Researcher: The target is the branched-chain amino acid ATP-binding cassette transporter C-terminal domain-containing protein from Pseudomonadota.

Target sequence: MSRPSVVLLDEPSMGLSPLLVDQVFEAITTLRTKGLTVLLVEQNAGLALSIADDACVMETGRIVLSGTGNELQTDPRVRALYLGYT

Starting minibinder: PSRIAIAVIGEPDPDVRRAIRVLAAEGMEEAARRGESFDEYLRRVARASDEEIEALLERLRRRYPEMFRRHGELFRGMYEFVRRRLR

Computed backbone of the complex, before any changes:
């Protein structure tokens, strides 16, 4: 079986306990250190933005915001709507 | 560096997520046909001309006409996201 250069993770933390979410996060970080490109689709925006180089917010099949993971973590709309801050 | 992490957040619709999977699979196939890693493919898309983007979209339309009818704007948006962020 050939080794892929990319992995697509479609909501990998969905339905997991907080401990298992942490384990998923560590596994994703490990994949990046192994030279894999990671494409991550997540409802858990905190996890996604913490590991992303670049991210987009998608609503109704359209990109409504984009930026680095860090930029979006500090974006007031993202914080209010997706990260649970007020 | 050769490692790229892209996140898509905020979209719960399974049909949209399916479209993202189709787009990713098409990119993987294109990279394989050219002997590129996926990150090399993404960087090539990032530098793509408007004409090259239209060619990528036309290939998706031909291969996935029903999906393209529903999500052509999503596909264009994702290519433009790559052009904007990874250039």
């Amino acid at each position: 079986m050939s080794r892929p250069s990319v992995v697509l993770l479609d909501e990998p933390s969905m339905g997991l306990s907080p401990l298992l979410v942490d384990q998923v996060f560590e596994a994703i970080t490990t994949l990046r250190t192994k030279g894999l490109t990671v494409l991550l689709v997540e409802q858990n925006a905190g996890l996604a933005l913490s590991i992303a180089d670049d991210a987009c917010v998608m609503e109704t099949g359209r990109i409504v915001l984009s930026g680095t993971g860090n930029e979006l973590q500090t974006d007031p709309r993202v914080r209010a709507l997706y990260l649970g801050y007020t | 560096p050769s490692r790229i992490a892209i996140a898509v957040i905020g979209e719960p619709d399974p049909d949209v997520r399916r479209a993202i999977r189709v787009l990713a699979a098409e990119g993987m196939e294109e990279a394989a046909r050219r002997g590129e890693s996926f990150d090399e493919y993404l960087r090539r898309v990032a530098r793509a001309s408007d004409e090259e983007i239209e060619a990528l979209l036309e290939r998706l339309r031909r291969r996935y006409p029903e999906m393209f009818r529903r999500h052509g704007e999503l596909f264009r948006g994702m290519y433009e996201f790559v052009r904007r962020r990874l250039r």

Modeller: All structures and binding effects here come from computation rather than measurement.

Researcher: Does swapping F38Y and L86F into the binder strengthen or weaken the complex?

Modeller: It is predicted to weaken it, so the starting design remains the parent, the one we build on. In helix 2, Y38 keeps phenylalanine's contacts with target S5, V6, T37 and L39. In helix 4, F86 rests against target D54, which leucine only grazes. No lost contact explains the drop.

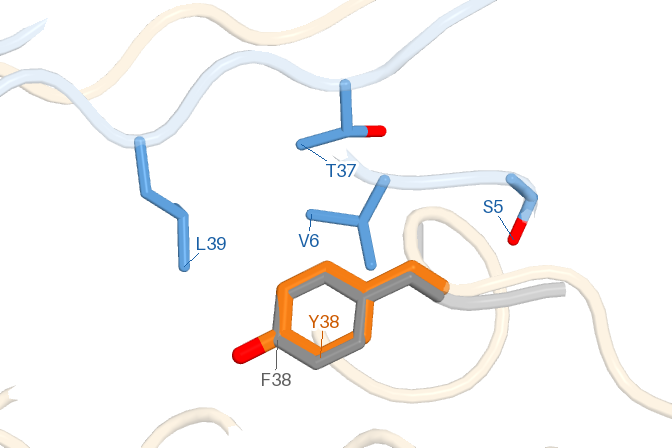
F38Y beside target S5, V6, T37 and L39, with the old side chain gray, the new one orange and target residues blue. Throughout, dashed lines are the polar contacts of just the one model drawn; the discussion ignores those that don't recur across predictions.

Researcher: If G10W and R85Y were the only differences from the parent, would binding remain the same?

Modeller: No, predicted binding would fall sharply. In the parent, loop residue G10 lies near target E42, Q43, M58 and Y82, while R85 in helix 4 forms salt bridges with target D54 and E71. The variant cannot be placed reliably. Crowding by tryptophan or loss of the positive charge could be responsible.

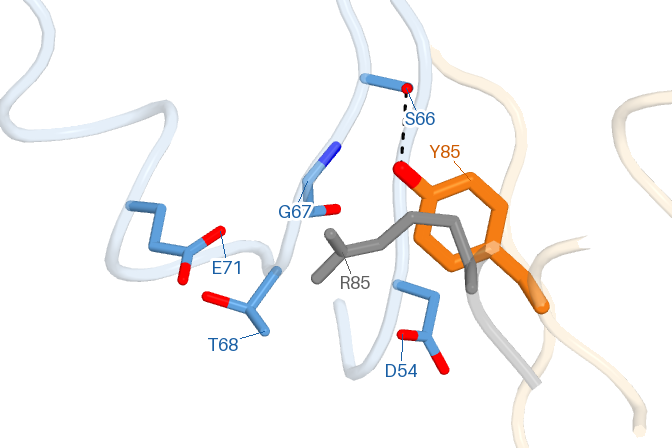
R85Y with target D54, S66, G67 and E71.

Researcher: Do R3Q and I9L weaken or strengthen binding?

Modeller: They weaken it in the model. Loop position 3 touches target G35 either way. On the binder's strand, L9 keeps the backbone bonds to target C56 and M58 and the packing with A45, L49 and V57, adding E42 and A48. The contacts leave the loss unexplained, though isoleucine's branching generally suits a strand better.

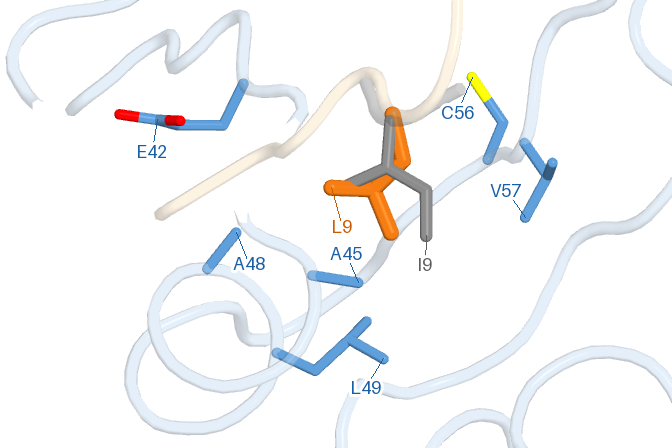
I9L among target E42, A45, A48, L49 and V57.

Researcher: Would L74Y hurt how this binder sticks to the target?

Modeller: Yes, it's predicted to hurt. L74, in helix 4, lies against target M58. With tyrosine the binder sits differently, and Y74 only brushes target M1 and V6. The larger, more polar ring may not fit where leucine meets the methionine.

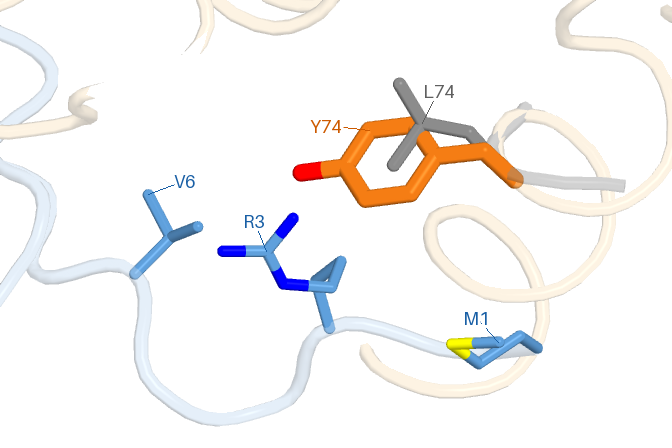
L74Y near target M1, R3 and V6, with the old binder laid onto the new pose.

Researcher: Do V8I and P12R reduce the binder's affinity?

Modeller: No, they raise the predicted affinity, and this variant becomes the parent. Strand residue I8 keeps the backbone bonds to target L40 and E42, and its extra carbon may fill the space against target C56 and M58 better. Loop position 12 hardly reaches target Q43 before or after. Elsewhere, binder D39 gains a hydrogen bond to target T37 and binder L74 meets target G61, while binder M78 leaves target I63. Neither swap can take sole credit.

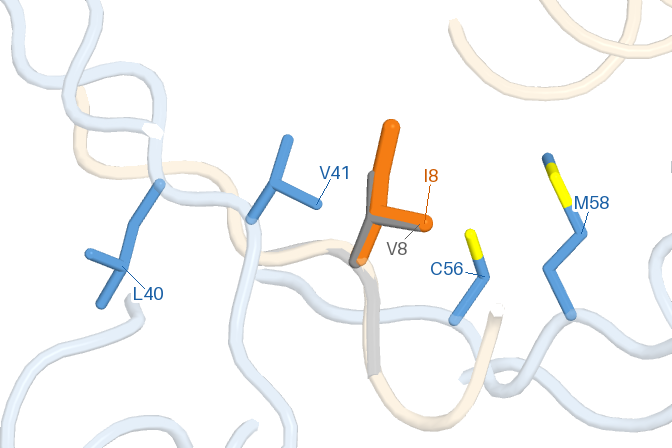
V8I with target L40, V41, C56 and M58.

Researcher: Is binding enhanced in the variant with I9V and F81Y?

Modeller: No, modelled binding is diminished. The shorter V9 touches target A45 and V57 but no longer A48 or L49. In helix 4, Y81 keeps most of phenylalanine's packing and adds hydrogen bonds to target D54 and the A55 backbone, while binder D39 loses its bond to target T37. The new polar contacts may not repay the lost packing.

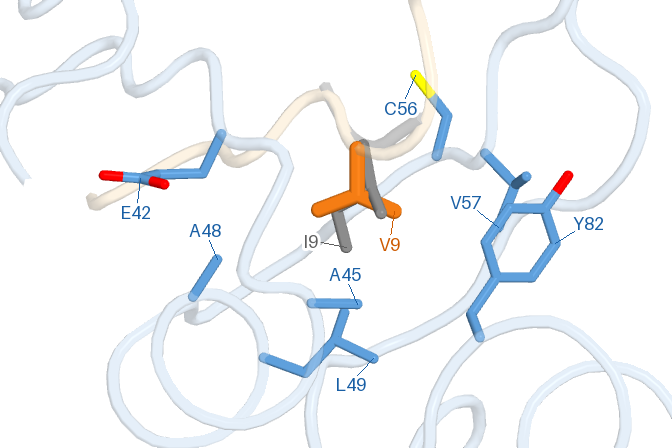
I9V among target A45, A48, L49 and V57.

Researcher: Do E11M and L42F strengthen or weaken the complex?

Modeller: They are predicted to weaken it greatly, leaving no dependable arrangement. In the parent, binder E11 follows the strand and hydrogen-bonds to the backbone of target T60 and G61, which a methionine side chain is ill suited to do. That is a plausible cause, although L42, in helix 2 at the fringe of target T37, changes too.

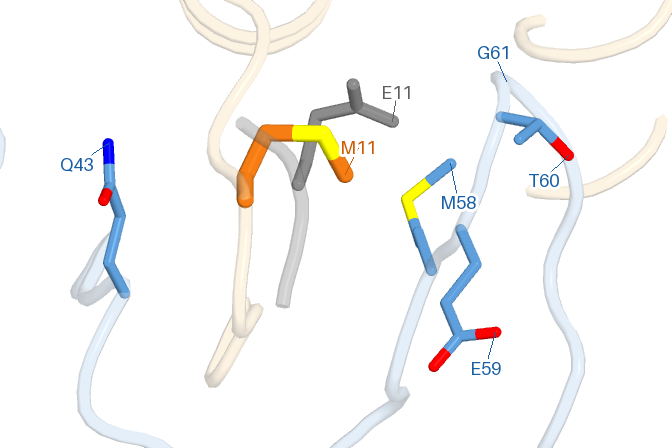
E11M beside target Q43, M58, T60 and G61.

Researcher: If A5R and M78L were the only differences from the parent, would binding remain the same?

Modeller: No, it is expected to increase, and both swaps carry forward. At the start of the strand, A5 touches target R32 and I51. R5 instead meets target T37, pairs its backbone with V38 and forms a salt bridge with D53, which may offset its closeness to the target's positive R32. In helix 4, position 78 contacts target M58 either way, but could still contribute.

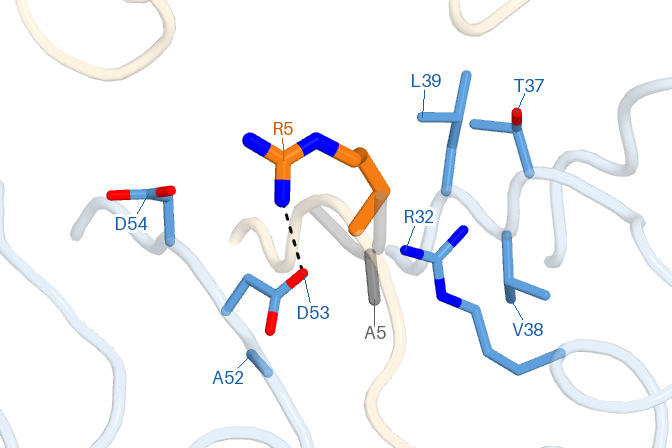
A5R with target R32, T37, V38, D53 and D54.

Researcher: Do I8V and R85H weaken or strengthen binding?

Modeller: They weaken computed binding. V8 has the same partners as I8, with less bulk. H85 gains a hydrogen bond to target S66 but gives up the salt bridges to D54 and E71, and binder F81 loses target I63. A mostly neutral histidine probably suits that acidic patch less well, though the swaps aren't separated.

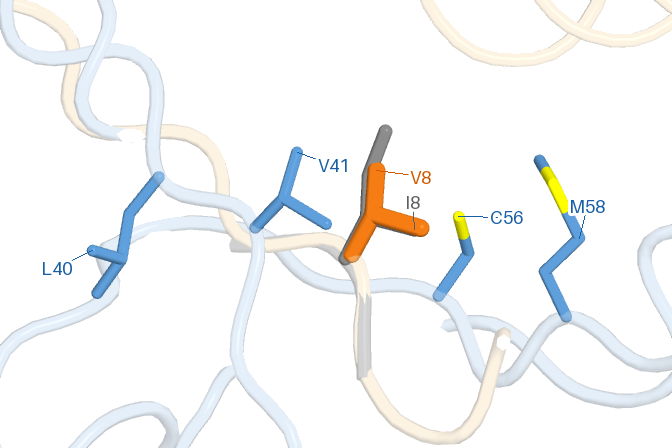
I8V with target L40, V41, C56 and M58.

Researcher: Would A7I hurt how the binder sticks?

Modeller: Yes, it's predicted to hurt badly. Strand residue A7 pairs its backbone with target D54 and C56. Isoleucine keeps those bonds and presses into target L40, A48, I51, A52 and A55. My inference is that this nonpolar spot has little room, so the added contacts reflect crowding.

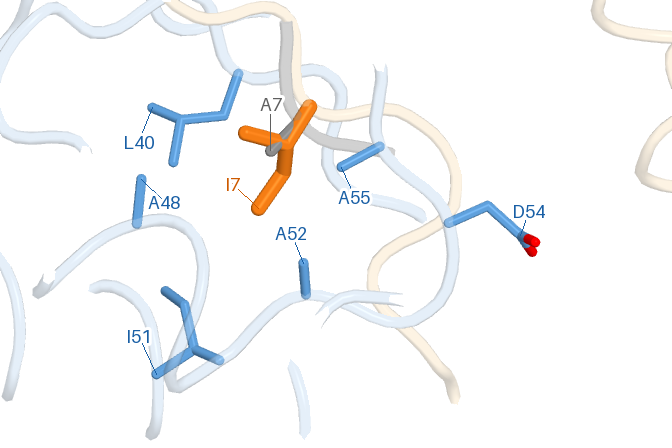
A7I among target L40, A48, I51, A52 and A55.

Researcher: Does I4P reduce the binder's affinity?

Modeller: No, it raises it in the prediction, giving a new parent. In the loop before the strand, I4 lies against target V38, L40, I51 and A52, with backbone bonds to I51 and D53. P4 instead sits on target T37 and bonds to the V38 backbone, while binder R3 gains target G35 and L36. Proline's rigid ring may steer the loop along a more favorable path.

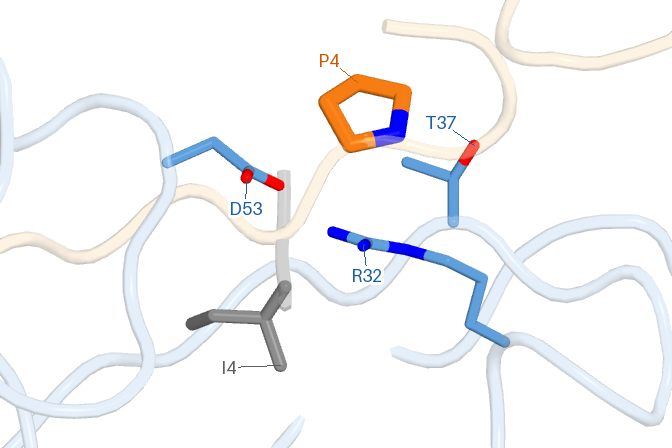
I4P near target R32, T37 and D53, with the old binder laid onto the new pose.

Researcher: Is binding enhanced by I6L with I8R?

Modeller: No, predicted binding is greatly diminished, and the binder's placement becomes uncertain. In the parent's strand, I6 covers target L39, and I8 covers target C56 and M58. Arginine would bring a long, charged chain onto a nonpolar surface, and leucine changes the branching. Either might disturb the strand pairing.

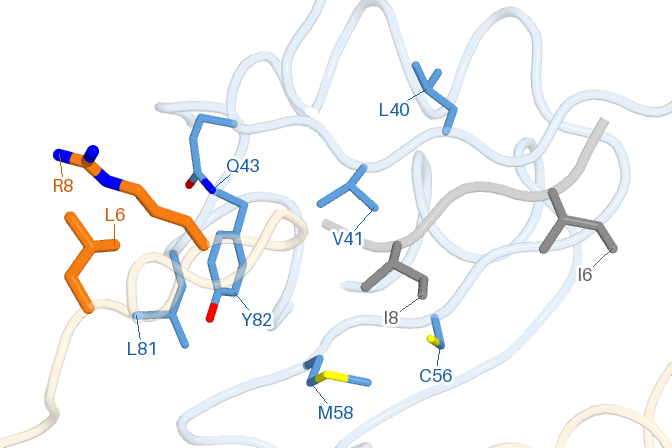
I6L and I8R near target L40, V41, C56 and M58, with the variant laid onto the parent's pose.

Researcher: Do A7M and E11R strengthen or weaken the complex?

Modeller: They weaken the modelled complex severely. Where A7 packs only against target L40, M7 also reaches A48, L49, A52 and A55, again suggesting crowding. R11 loses glutamate's hydrogen bonds and merely skims target Q43, M58 and E59. Binder R3 also shifts off target G35 and L36. Both swaps could be costly.

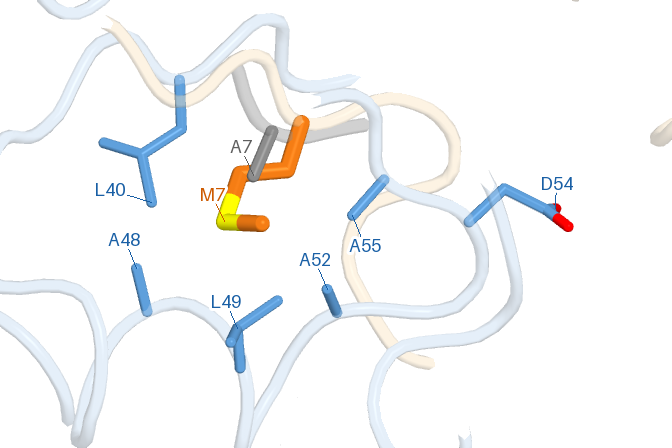
A7M among target L40, A48, L49, A52 and A55.

Researcher: If R5N and F81M were the only differences from the parent, would binding remain the same?

Modeller: No, it is predicted to drop steeply. N5 keeps the backbone pairing with target D53 and D54, but trades arginine's hydrogen bonds to the T29 and I51 backbones for a bond to V38. Binder F81 spreads over target D54, A55, C56, I63 and S66, whereas M81 scarcely reaches I63 and S66. Losing that broad ring may explain part of the drop.

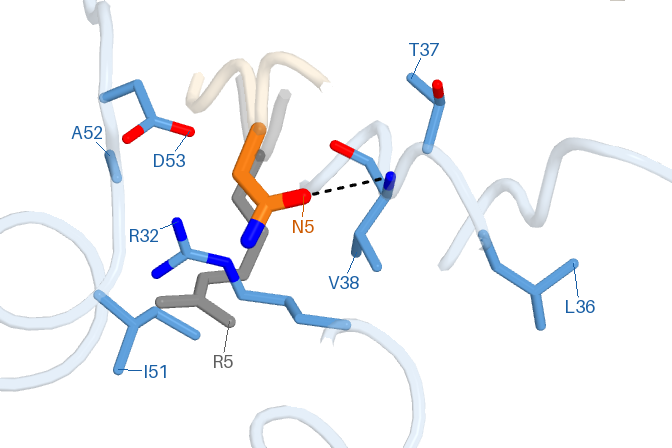
R5N with target R32, V38, I51 and D53.

Researcher: Do I6D and M28W weaken or strengthen binding?

Modeller: They greatly weaken predicted binding, and no trustworthy complex emerges. Aspartate is a poor strand former and would put a charge against target L39. In helix 1, tryptophan might overfill the place where M28 meets target V6. Both explanations are inferred from the parent's structure.

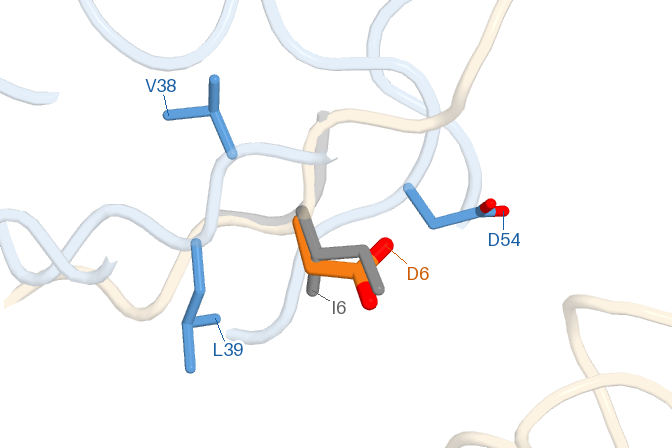
I6D beside target V38, L39 and D54.

Researcher: Would I6Y hurt how the binder sticks?

Modeller: Yes, it's expected to hurt. Y6 retains the backbone bonds to target V38 and L40 and the contact with L39, and extends to T37 and D54. Meanwhile, binder F38 loses target T37. The ring may displace a neighbor that compact isoleucine accommodates.

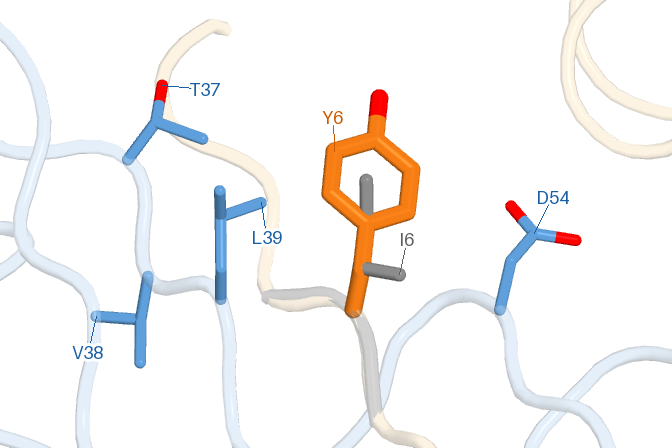
I6Y beside target T37, V38, L39 and D54.

Researcher: Do A7S and E11Q reduce the binder's affinity?

Modeller: Yes, computed affinity falls a long way, with no reliable placement. Serine adds a hydroxyl where A7 touches the nonpolar target L40. Glutamine removes the charge from the side chain that bonds to the backbone of target T60 and G61. Sizes change little, so polarity or charge probably matters, but I can't say at which position.

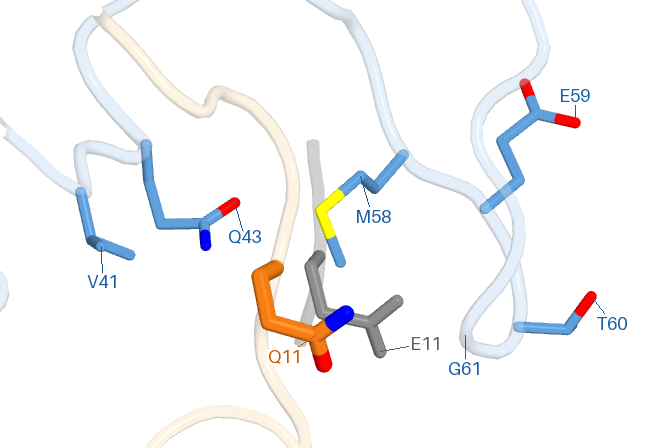
E11Q beside target Q43, M58, T60 and G61.

Researcher: Which design comes out best overall?

Modeller: The one carrying I4P, A5R, V8I, P12R and M78L. It is predicted to bind far better than the start, and its interface is modelled with confidence.

Its sequence is: PSRPRIAIIGERDPDVRRAIRVLAAEGMEEAARRGESFDEYLRRVARASDEEIEALLERLRRRYPEMFRRHGELFRGLYEFVRRRLR

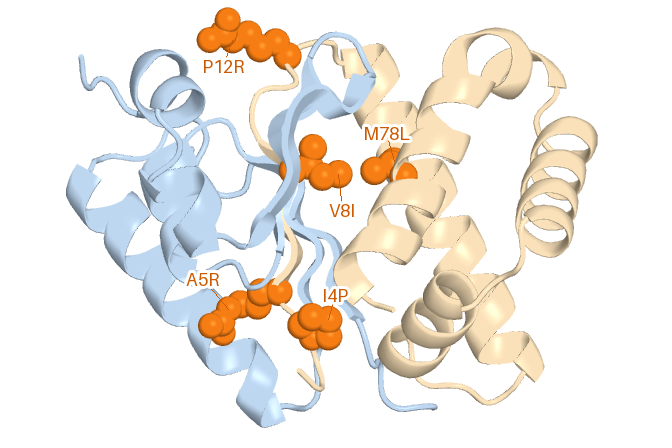
The whole final complex, with the target pale blue, the binder pale orange and side chains that differ from the start as orange spheres.

Researcher: What does this target want from a binder?

Modeller: The predictions favor a strand, binder positions 5 to 9, whose backbone pairs with target V38 to E42 on one side and D53 to M58 on the other. Along it they prefer isoleucine at 6, 8 and 9 against nonpolar surfaces, and small, nonpolar alanine at 7. Proline at 4 helps on its own. Binder R5 with L78, and I8 with R12, are supported only as pairs.

Around the strand, the favored design keeps binder E11 for the backbone of target T60 and G61, leucine at 74 for target M58, phenylalanine at 81 over target C56 and I63, and arginine at 85 beside target D54. Binder F38 covers target V6 and L39. Binder R17 and R21 form salt bridges with target D10, though no swap tests them.

The predictions argue most directly against bulk at 7 and tyrosine at 6 or 74. Paired swaps also caution against putting charge at 6 or 8, or replacing binder E11, F81 or R85. They favor side chains that fit the available space over ones that simply touch more of the target.